Designing an antibody Fv against a STAS/SEC14 domain protein

A glutamate on one of the target's helices stands out at this site, with hydrophobic side chains on one side and mostly charged ones on the other. The target is a STAS/SEC14 domain-containing protein from Pseudomonadota.

Target sequence: MAHSSIWETDGLYRKFSGDISGYEILQSNIELQGDARFKNIEYVINDFTDVTSHSVEVVHTEAYASTDQIVSHTKHRLKIALVVPQVEMLALAENYCELMKGQLFECDIFRSLEQARSWLER

Starting Fv: VH: QVQLVESGGGSVQPGRSLRLSCEASGFTFSDSLMHWVRQPPGKGLEWVSSILDSGSKTAYADSVKGRFTISRDNARNSLYLQMNSLRLEDTAFYYCAKGADPNVNSYAGLNYWGQGTLVTVSS VL: QSVLTQPPSASGTPGQRVTISCSGSSSNIEYMGFYWYQQLPGTAPKLLIYRSDKRASGVPDRFSGSRSGTSASLAISGLRSEDEADYYCAALEDPSTNARVFGTGTKVTVL

The two are predicted to dock like this:
């Protein structure tokens, strides 16, 4: 398991580490969306700081965006913060946020956890 | 204040070489993705090359691949472009550019540009 | 080799709205953010819009960007004489090759 989840008062903090795959992220998203607490949170932080390698491709970011778009129709507003310090992952993060434009889920990209928490006001 | 200052431009004959330099200040150079972009006089912008913050990965436009080499010296806050086997179509202003500062989170954006240095290739 | 095609020119009178299109030919561009640059005569380009619809620091809100598929649009509302410049769109062509592309450029004239 190359990620961990910590439920906070109003949100979720997920930290990915080591070598991650597009399937691992998709599976984690499915588990999150099925959790009873999900509809009550206001934000998710996806922290990729400790990721050393990955096999994520555009087809995976399309899957994440498609499933998140479906879930957003629950009228649940959600802020999604992507913490991506690695330059080589920024293009995929940018792709995901571009696909999410115009949805109830608001997405943005940060180079540090501190910047993400400032944006969330948490 | 971010500053990028290009140098090393000039007039050369086809087949010769030039080395461009870009001196950077006002930011942490070793944390930045750096780029070369050119513009032939009176024409549009053309991306030439990019280099990661560590220098471990580079990318080149097809038009310069195999002839140009981007490099950086993080201890000297300097970016370089070695241009070999120059052709007439390489005549352009060459700009040094850097991506967003930490508060502008984009991969492809070029927030800061130098003033450019002119390279003229002519017989 | 991807191309971002722009109209070569656009014009308007002061106060009007001018829209510049940017059309991509590659499916990879469909999923990437678009960038817009203004180049005043004799100067280096200036970033106006990043990630399709976000204004760079210090850019007036009369500049706005949008996208639809592999196409993007820059709008200048309340056109002013100082907006007379060349405008370029740009995008990341292919994340795997890290290749970038600039649009063909549009000269905006204020009549």
């Amino acid at each position: 398991m190359a990620h961990s989840s910590i439920w906070e008062t109003d949100g979720l903090y997920r930290k990915f580490s080591g070598d991650i795959s597009g399937y691992e992220i998709l599976q984690s998203n499915i588990e999150l969306q099925g959790d009873a607490r999900f509809k009550n949170i206001e934000y998710v932080i996806n922290d990729f700081t400790d990721v050393t390698s990955h096999s994520v491709e555009v087809v995976h970011t399309e899957a994440y965006a498609s499933t998140d778009q479906i879930v957003s129709h629950t009228k649940h507003r959600l802020k999604i913060a992507l913490v991506v310090p690695q330059v080589e992952m920024l293009a995929l993060a940018e792709n995901y946020c571009e696909l999410m434009k115009g949805q109830l889920f608001e997405c943005d990209i940060f180079r540090s956890l501190e910047q993400a928490r400032s944006w969330l006001e948490r | 204040q971010v500053q990028l200052v290009e140098s090393g431009g000039g007039s050369v004959q086809p087949g010769r070489s030039l080395r461009l330099s870009c001196e950077a200040s006002g930011f942490t150079f070793s944390d930045s993705l750096m780029h070369w972009v050119r513009q032939p006089p009176g024409k549009g912008l053309e991306w030439v090359s990019s280099i990661l913050d560590s220098g471990s990965k580079t990318a080149y436009a097809d038009s310069v691949k195999g002839r140009f080499t981007i490099s950086r010296d993080n201890a000297r806050n300097s970016l370089y472009l070695q241009m070999n086997s120059l052709r007439l179509e390489d005549t352009a202003f060459y700009y040094c550019a850097k991506g967003a500062d930490p508060n502008v989170n984009s991969y492809a954006g070029l927030n800061y540009w130098g003033q450019g240095t002119l390279v003229t290739v002519s017989s | 080799q991807s191309v971002l095609t722009q109209p070569p020119s656009a014009s308007g009178t002061p106060g009007q709205r001018v829209t510049i299109s940017c059309s991509g030919s590659s499916s990879n561009i469909e999923y990437m953010g678009f960038y817009w640059y203004q180049q005043l005569p004799g100067t280096a380009p200036k970033l106006l819009i990043y990630r399709s619809d976000k204004r760079a620091s210090g850019v007036p809100d009369r500049f706005s960007g949008s996208r639809s598929g592999t196409s993007a649009s820059l709008a200048i509302s309340g056109l002013r004489s100082e907006d007379e410049a060349d405008y370029y769109c740009a995008a990341l062509e292919d994340p795997s090759t890290n290749a970038r592309v600039f649009g063909t450029g549009t000269k905006v004239t204020v009549l």

Numbering runs sequentially along each chain, not by an antibody scheme. Every structure and binding verdict here comes from computation, not measurement.

That glutamate is Glu94, and the starting design meets it with light-chain Tyr35 and Arg51 and the backbone of heavy-chain Tyr107. This design is the first running best.

The first candidate pairs heavy-chain Y107F with light-chain R51K. Following these edits, predicted binding is much weaker. Tyr107, in CDR-H3, originally rests on the target's Val87, Leu90 and Ala91, while Arg51, in CDR-L2, lies against Glu94 and Ile109 and salt-bridges Asp108. Lysine may not reproduce arginine's reach and flat packing surface, but there is no reliable pose to check.

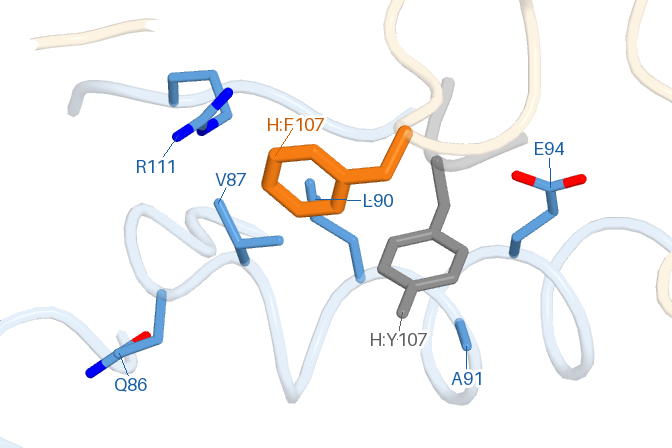
Heavy-chain Y107F overlaid on the earlier pose near Val87, Leu90 and Ala91, with the old side chain gray, the new one orange and target residues blue. Each close-up shows one of several predicted models, with close polar atoms joined by dashes; some don't hold up in repeat predictions, and the text doesn't count them.

Next come light-chain G33Q and R51I, likely far looser than the running best. Gly33, in CDR-L1, only grazes the target's Glu98, and glutamine may crowd that spot. Isoleucine cannot form the salt bridge to Asp108. With no dependable pose, either could be responsible.

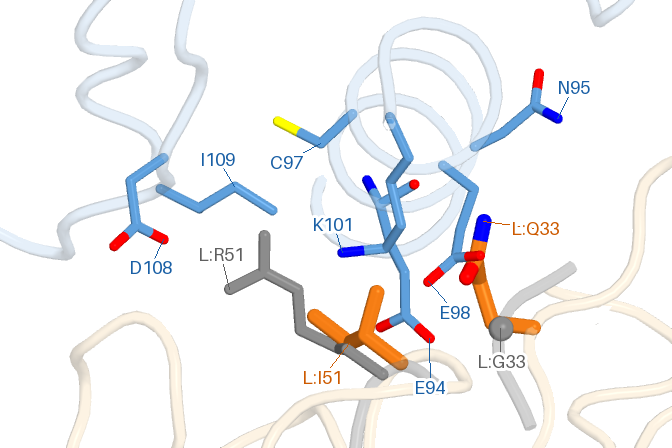
Light-chain G33Q and R51I overlaid on the earlier pose near Glu94, Glu98 and Asp108.

Light-chain S52F and K54Y, both in CDR-L2, are computed to bind much more weakly. Ser52 normally hydrogen-bonds to the target's Glu98, and Lys54 sits near the like-charged Lys101. Removing that repulsion could help, but phenylalanine gives up the hydrogen bond, and the model finds no convincing pose.

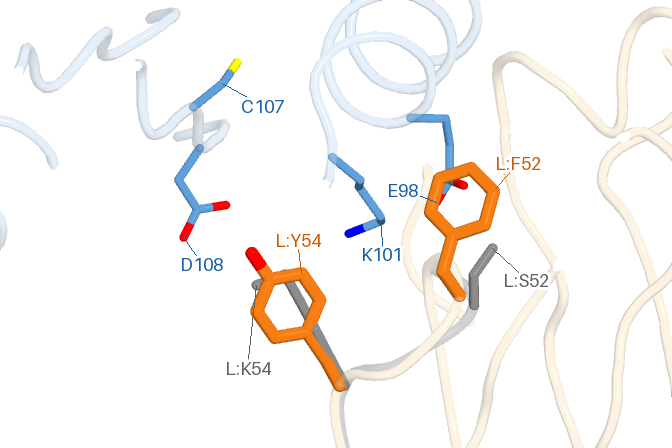
Light-chain S52F and K54Y overlaid on the earlier pose near Glu98 and Lys101.

Taken together, light-chain Y31F and G33A may well bind as tightly as the running best. In CDR-L1, Phe31 keeps tyrosine's contact with the target's Leu99, adds Glu62 and makes a backbone hydrogen bond to Asn95. Ala33 still just brushes Glu98. The added contacts bring no clear gain, and neither edit is kept.

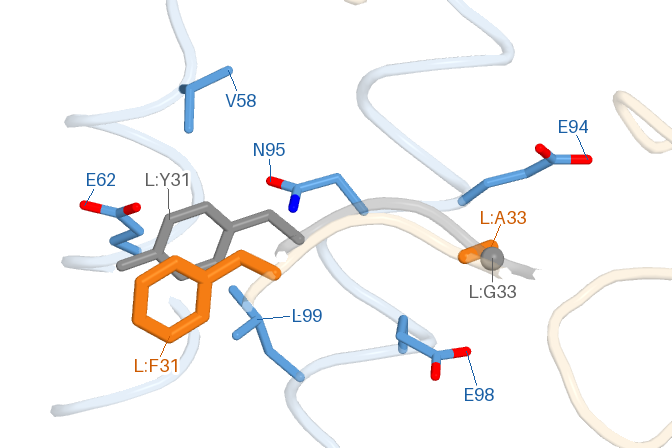
Light-chain Y31F and G33A beside Glu62, Asn95, Glu98 and Leu99.

With light-chain K54R and N98H, the binder is expected to bind more tightly. Where Lys54 faces the target's Lys101, Arg54 salt-bridges Asp108, and light-chain Pro95 also gains contact with Ala91. Position 98, in CDR-L3, has no stable contact before or after, so the salt bridge is the likelier explanation. Both edits carry forward.

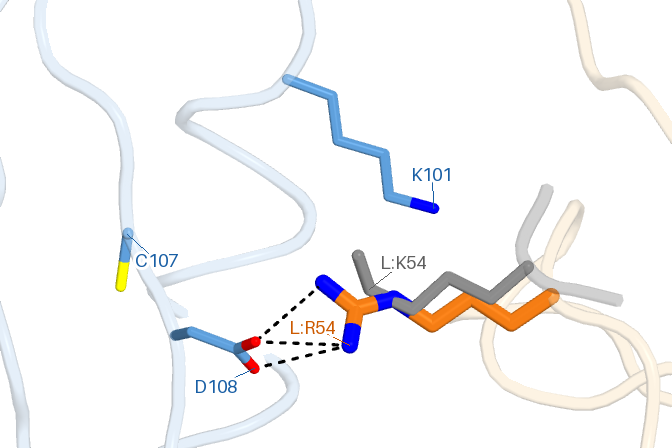
Light-chain K54R beside Lys101 and Asp108.

For light-chain G33Y and P95V, the predicted verdict is strongly unfavorable. Pro95, in CDR-L3, normally nestles against the target's Val58, Ala91 and Leu92. Valine may loosen that loop, or tyrosine may be too large beside Glu98, but no trustworthy pose emerges to settle it.

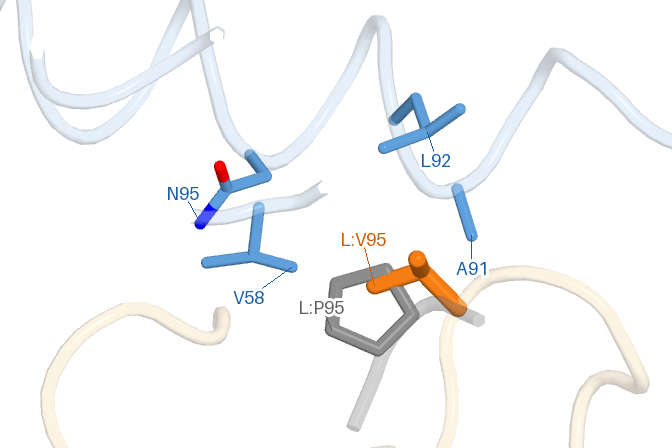
Light-chain P95V beside Val58, Ala91 and Leu92.

Heavy-chain A108L with light-chain G33S gives stronger predicted binding. Ala108, in CDR-H3, hardly reaches the target's Glu94, whereas leucine covers Leu90, Ala91 and Glu94. Ser33 adds a hydrogen bond to Glu94. Heavy-chain Asn105 also bonds to Asp108 and light-chain His98 meets Glu88, although heavy-chain Tyr107 lets go of Ala91 and Glu94. Both edits plausibly contribute, and both join the running best.

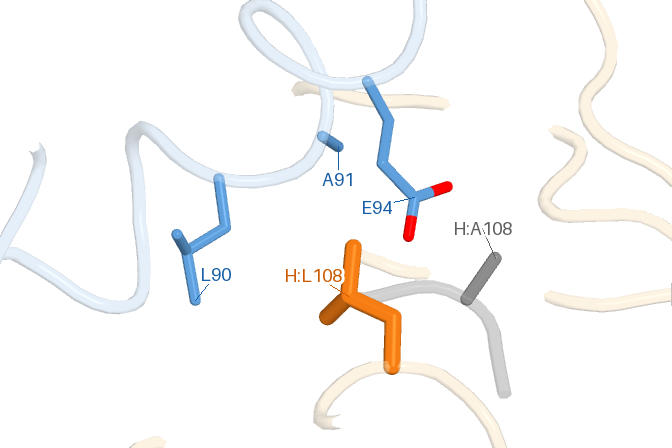
Heavy-chain A108L beside Leu90, Ala91 and Glu94.

Heavy-chain N105G and L108A likely leave the binder far looser than the running best. Gly105, in CDR-H3, loses the hydrogen bond to the target's Asp108, and Ala108 only skims the patch leucine covers. The bond from light-chain Ser33 to Glu94 goes too, suggesting that these neighboring contacts support one another.

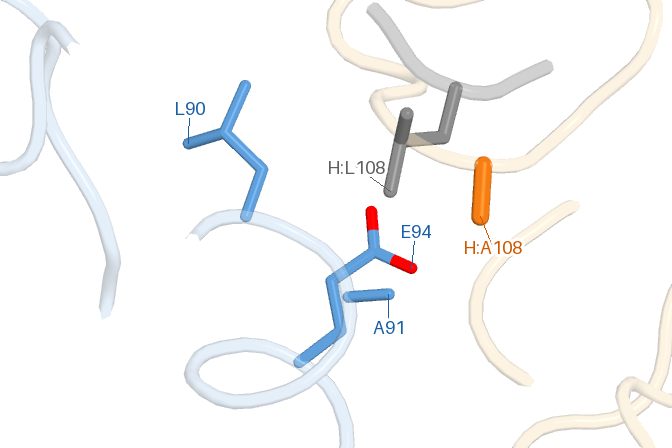
Heavy-chain L108A beside Leu90, Ala91 and Glu94.

The candidate with heavy-chain Y107F and light-chain Y31H is computed to bind about as strongly as the running best, and is not kept. Phe107 holds the target's Leu90 and trades Val87 for Ile109. His31 swaps tyrosine's current partners, Val58 and Glu62, for Leu99 and retains the backbone bond to Asn95. Heavy-chain Asn105 loses its bond to Asp108 at no evident cost. Since Y107F is tolerated here, R51K becomes the main suspect in the first candidate.

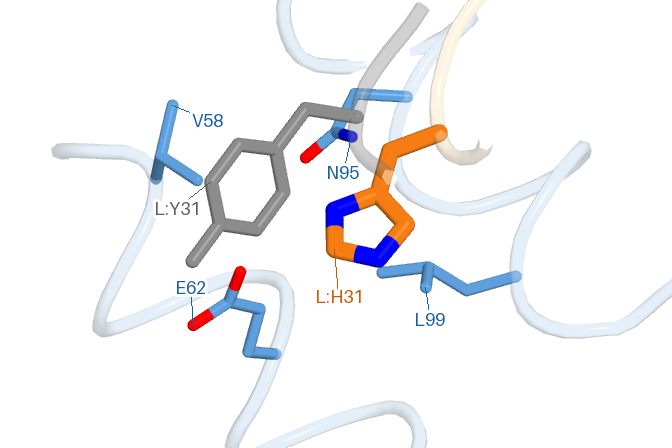
Light-chain Y31H beside Val58, Glu62, Asn95 and Leu99.

Heavy-chain D53Y with light-chain S33N may well bind far less tightly. Asp53, in CDR-H2, lies against the target's Val87, and Ser33 bonds to Glu94. Both replacements are larger, so crowding is plausible, though the pose is too uncertain to show it.

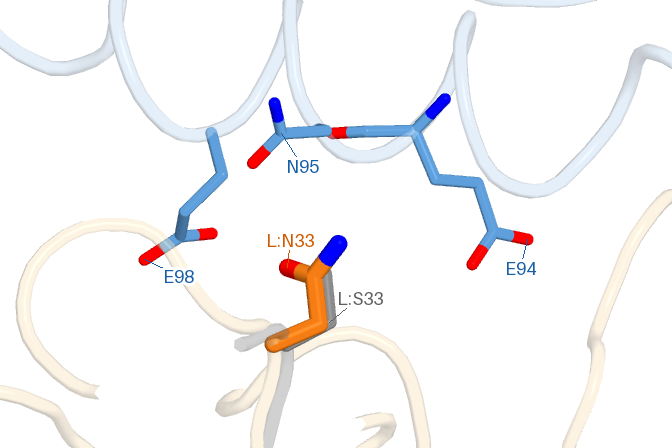
Light-chain S33N beside Glu94, Asn95 and Glu98.

With heavy-chain Y107V and light-chain R54K, weaker binding is expected. Val107 keeps the target's Leu90 but loses Val87. Lys54 makes no lasting contact in place of arginine's salt bridge, and heavy-chain Asn105 also releases Asp108. This again points to the value of Arg54, without isolating it.

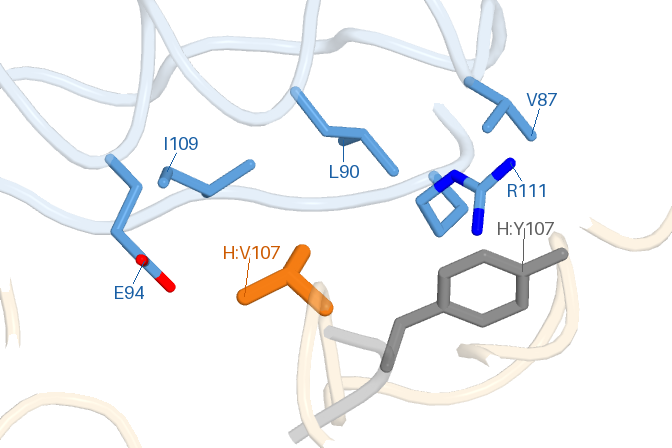
Heavy-chain Y107V beside Val87, Leu90 and Ile109.

For heavy-chain L33Y and light-chain Y31I, the computed verdict is unfavorable. Tyr33, in CDR-H1, keeps leucine's contact with the target's Val87 and adds a bond to the Glu88 backbone. Ile31 trades Glu62 for packing on Asn95 and Leu99. Meanwhile heavy-chain Tyr107 leaves Val87 and Leu90, and Asn105 leaves Asp108, so the local gains may come at CDR-H3's expense.

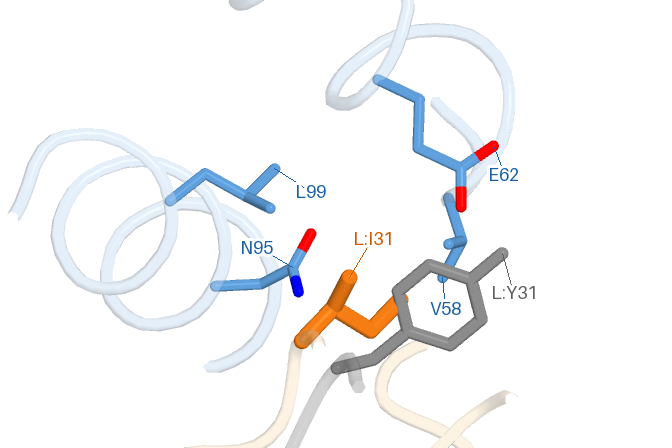
Light-chain Y31I beside Val58, Asn95 and Leu99.

Following heavy-chain N105Y and light-chain Y31L, predicted binding is weaker. Tyr105 exchanges the hydrogen bond to the target's Asp108 for packing on Phe110. Leu31 keeps Glu62 and Asn95 but loses Val58, and light-chain His98 leaves Glu88. Similar losses are tolerated with Y107F and Y31H, so the contacts do not fully explain this result.

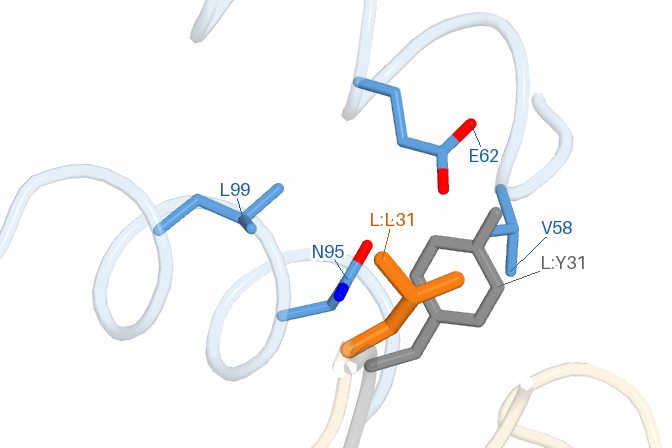
Light-chain Y31L beside Val58, Glu62 and Asn95.

Light-chain S52Y and H98M are likely far looser than the running best. Tyr52 leans on the target's Glu98 without serine's hydrogen bond. Met98 gives up histidine's packing on Glu88 and its bond to the Val87 backbone. Light-chain Tyr31 also loses Glu62 and Asn95, and heavy-chain Leu108 loses Glu94, suggesting a wider disturbance.

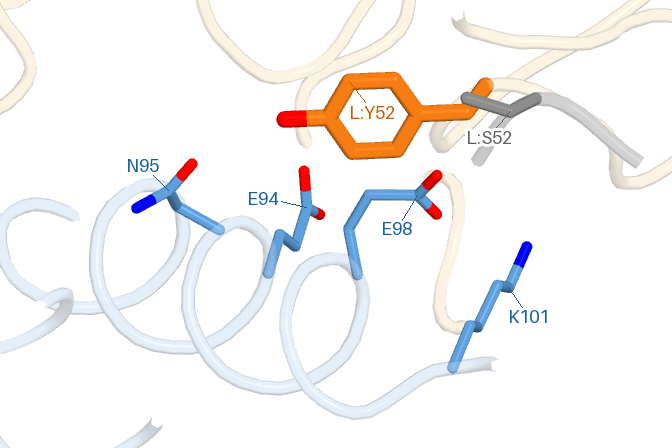
Light-chain S52Y beside Glu94, Glu98 and Lys101.

Heavy-chain Y107L with light-chain Y31G is computed to bind more strongly than the running best. Leu107 moves from the target's Val87 and Leu90 to Arg111. Gly31 sheds the packing on Val58 and Glu62 but keeps the backbone bond to Asn95. Light-chain Ser33 now touches Glu98, while light-chain Arg67 stops packing against it. Smaller side chains may let the loops settle, though the contacts offer no clear explanation. Both edits are kept.

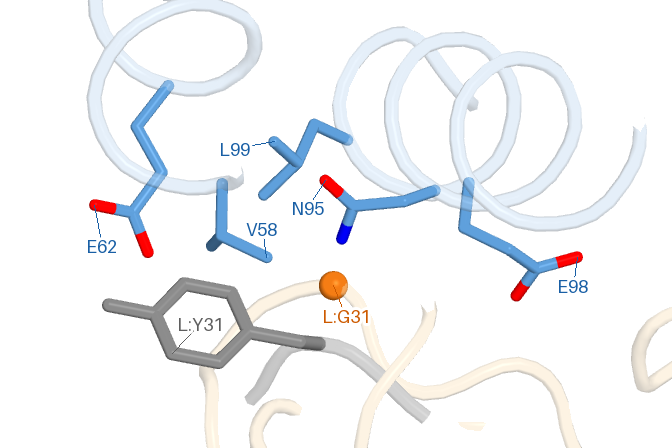
Light-chain Y31G beside Val58, Glu62 and Asn95.

That candidate is the overall best, with a confidently modelled interface and far stronger predicted binding than the start. It carries heavy-chain Y107L and A108L and light-chain Y31G, G33S, K54R and N98H.

Final Fv: VH: QVQLVESGGGSVQPGRSLRLSCEASGFTFSDSLMHWVRQPPGKGLEWVSSILDSGSKTAYADSVKGRFTISRDNARNSLYLQMNSLRLEDTAFYYCAKGADPNVNSLLGLNYWGQGTLVTVSS VL: QSVLTQPPSASGTPGQRVTISCSGSSSNIEGMSFYWYQQLPGTAPKLLIYRSDRRASGVPDRFSGSRSGTSASLAISGLRSEDEADYYCAALEDPSTHARVFGTGTKVTVL

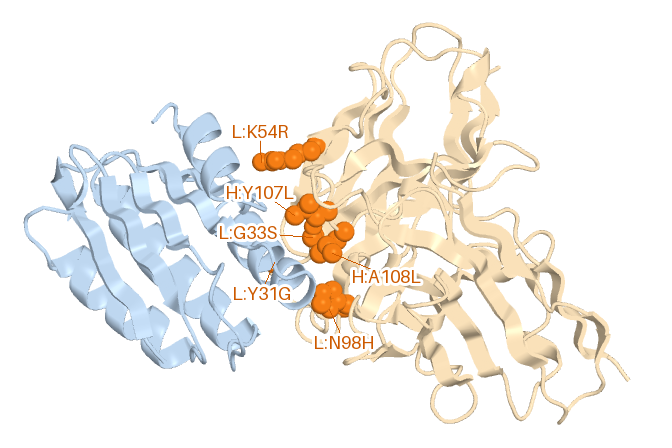
The final complex, with the target pale blue, the binder pale orange and side chains that differ from the start as orange spheres.

The predictions favor hydrogen-bond donors and positive charges around the target's acidic residues. Light-chain Ser33 and Tyr35 serve Glu94, Ser52 and framework Arg67 serve Glu98, and Arg51 and Arg54 pair with Asp108. Light-chain Asp53 supplies the opposite charge for Lys101. The hydrophobic patch suits heavy-chain Leu108 over Leu90 and Ala91, with light-chain Pro95 against Val58, Ala91 and Leu92. Light-chain position 31 can bond to Asn95 through its backbone alone, and heavy-chain position 107 need not be aromatic.

Because every candidate carries paired edits, the cautions are inferences. The predictions argue against anything larger than serine at light-chain 33, aromatic rings at light-chain 52, replacing light-chain Arg51, Arg54 or Pro95, and shrinking heavy-chain Leu108.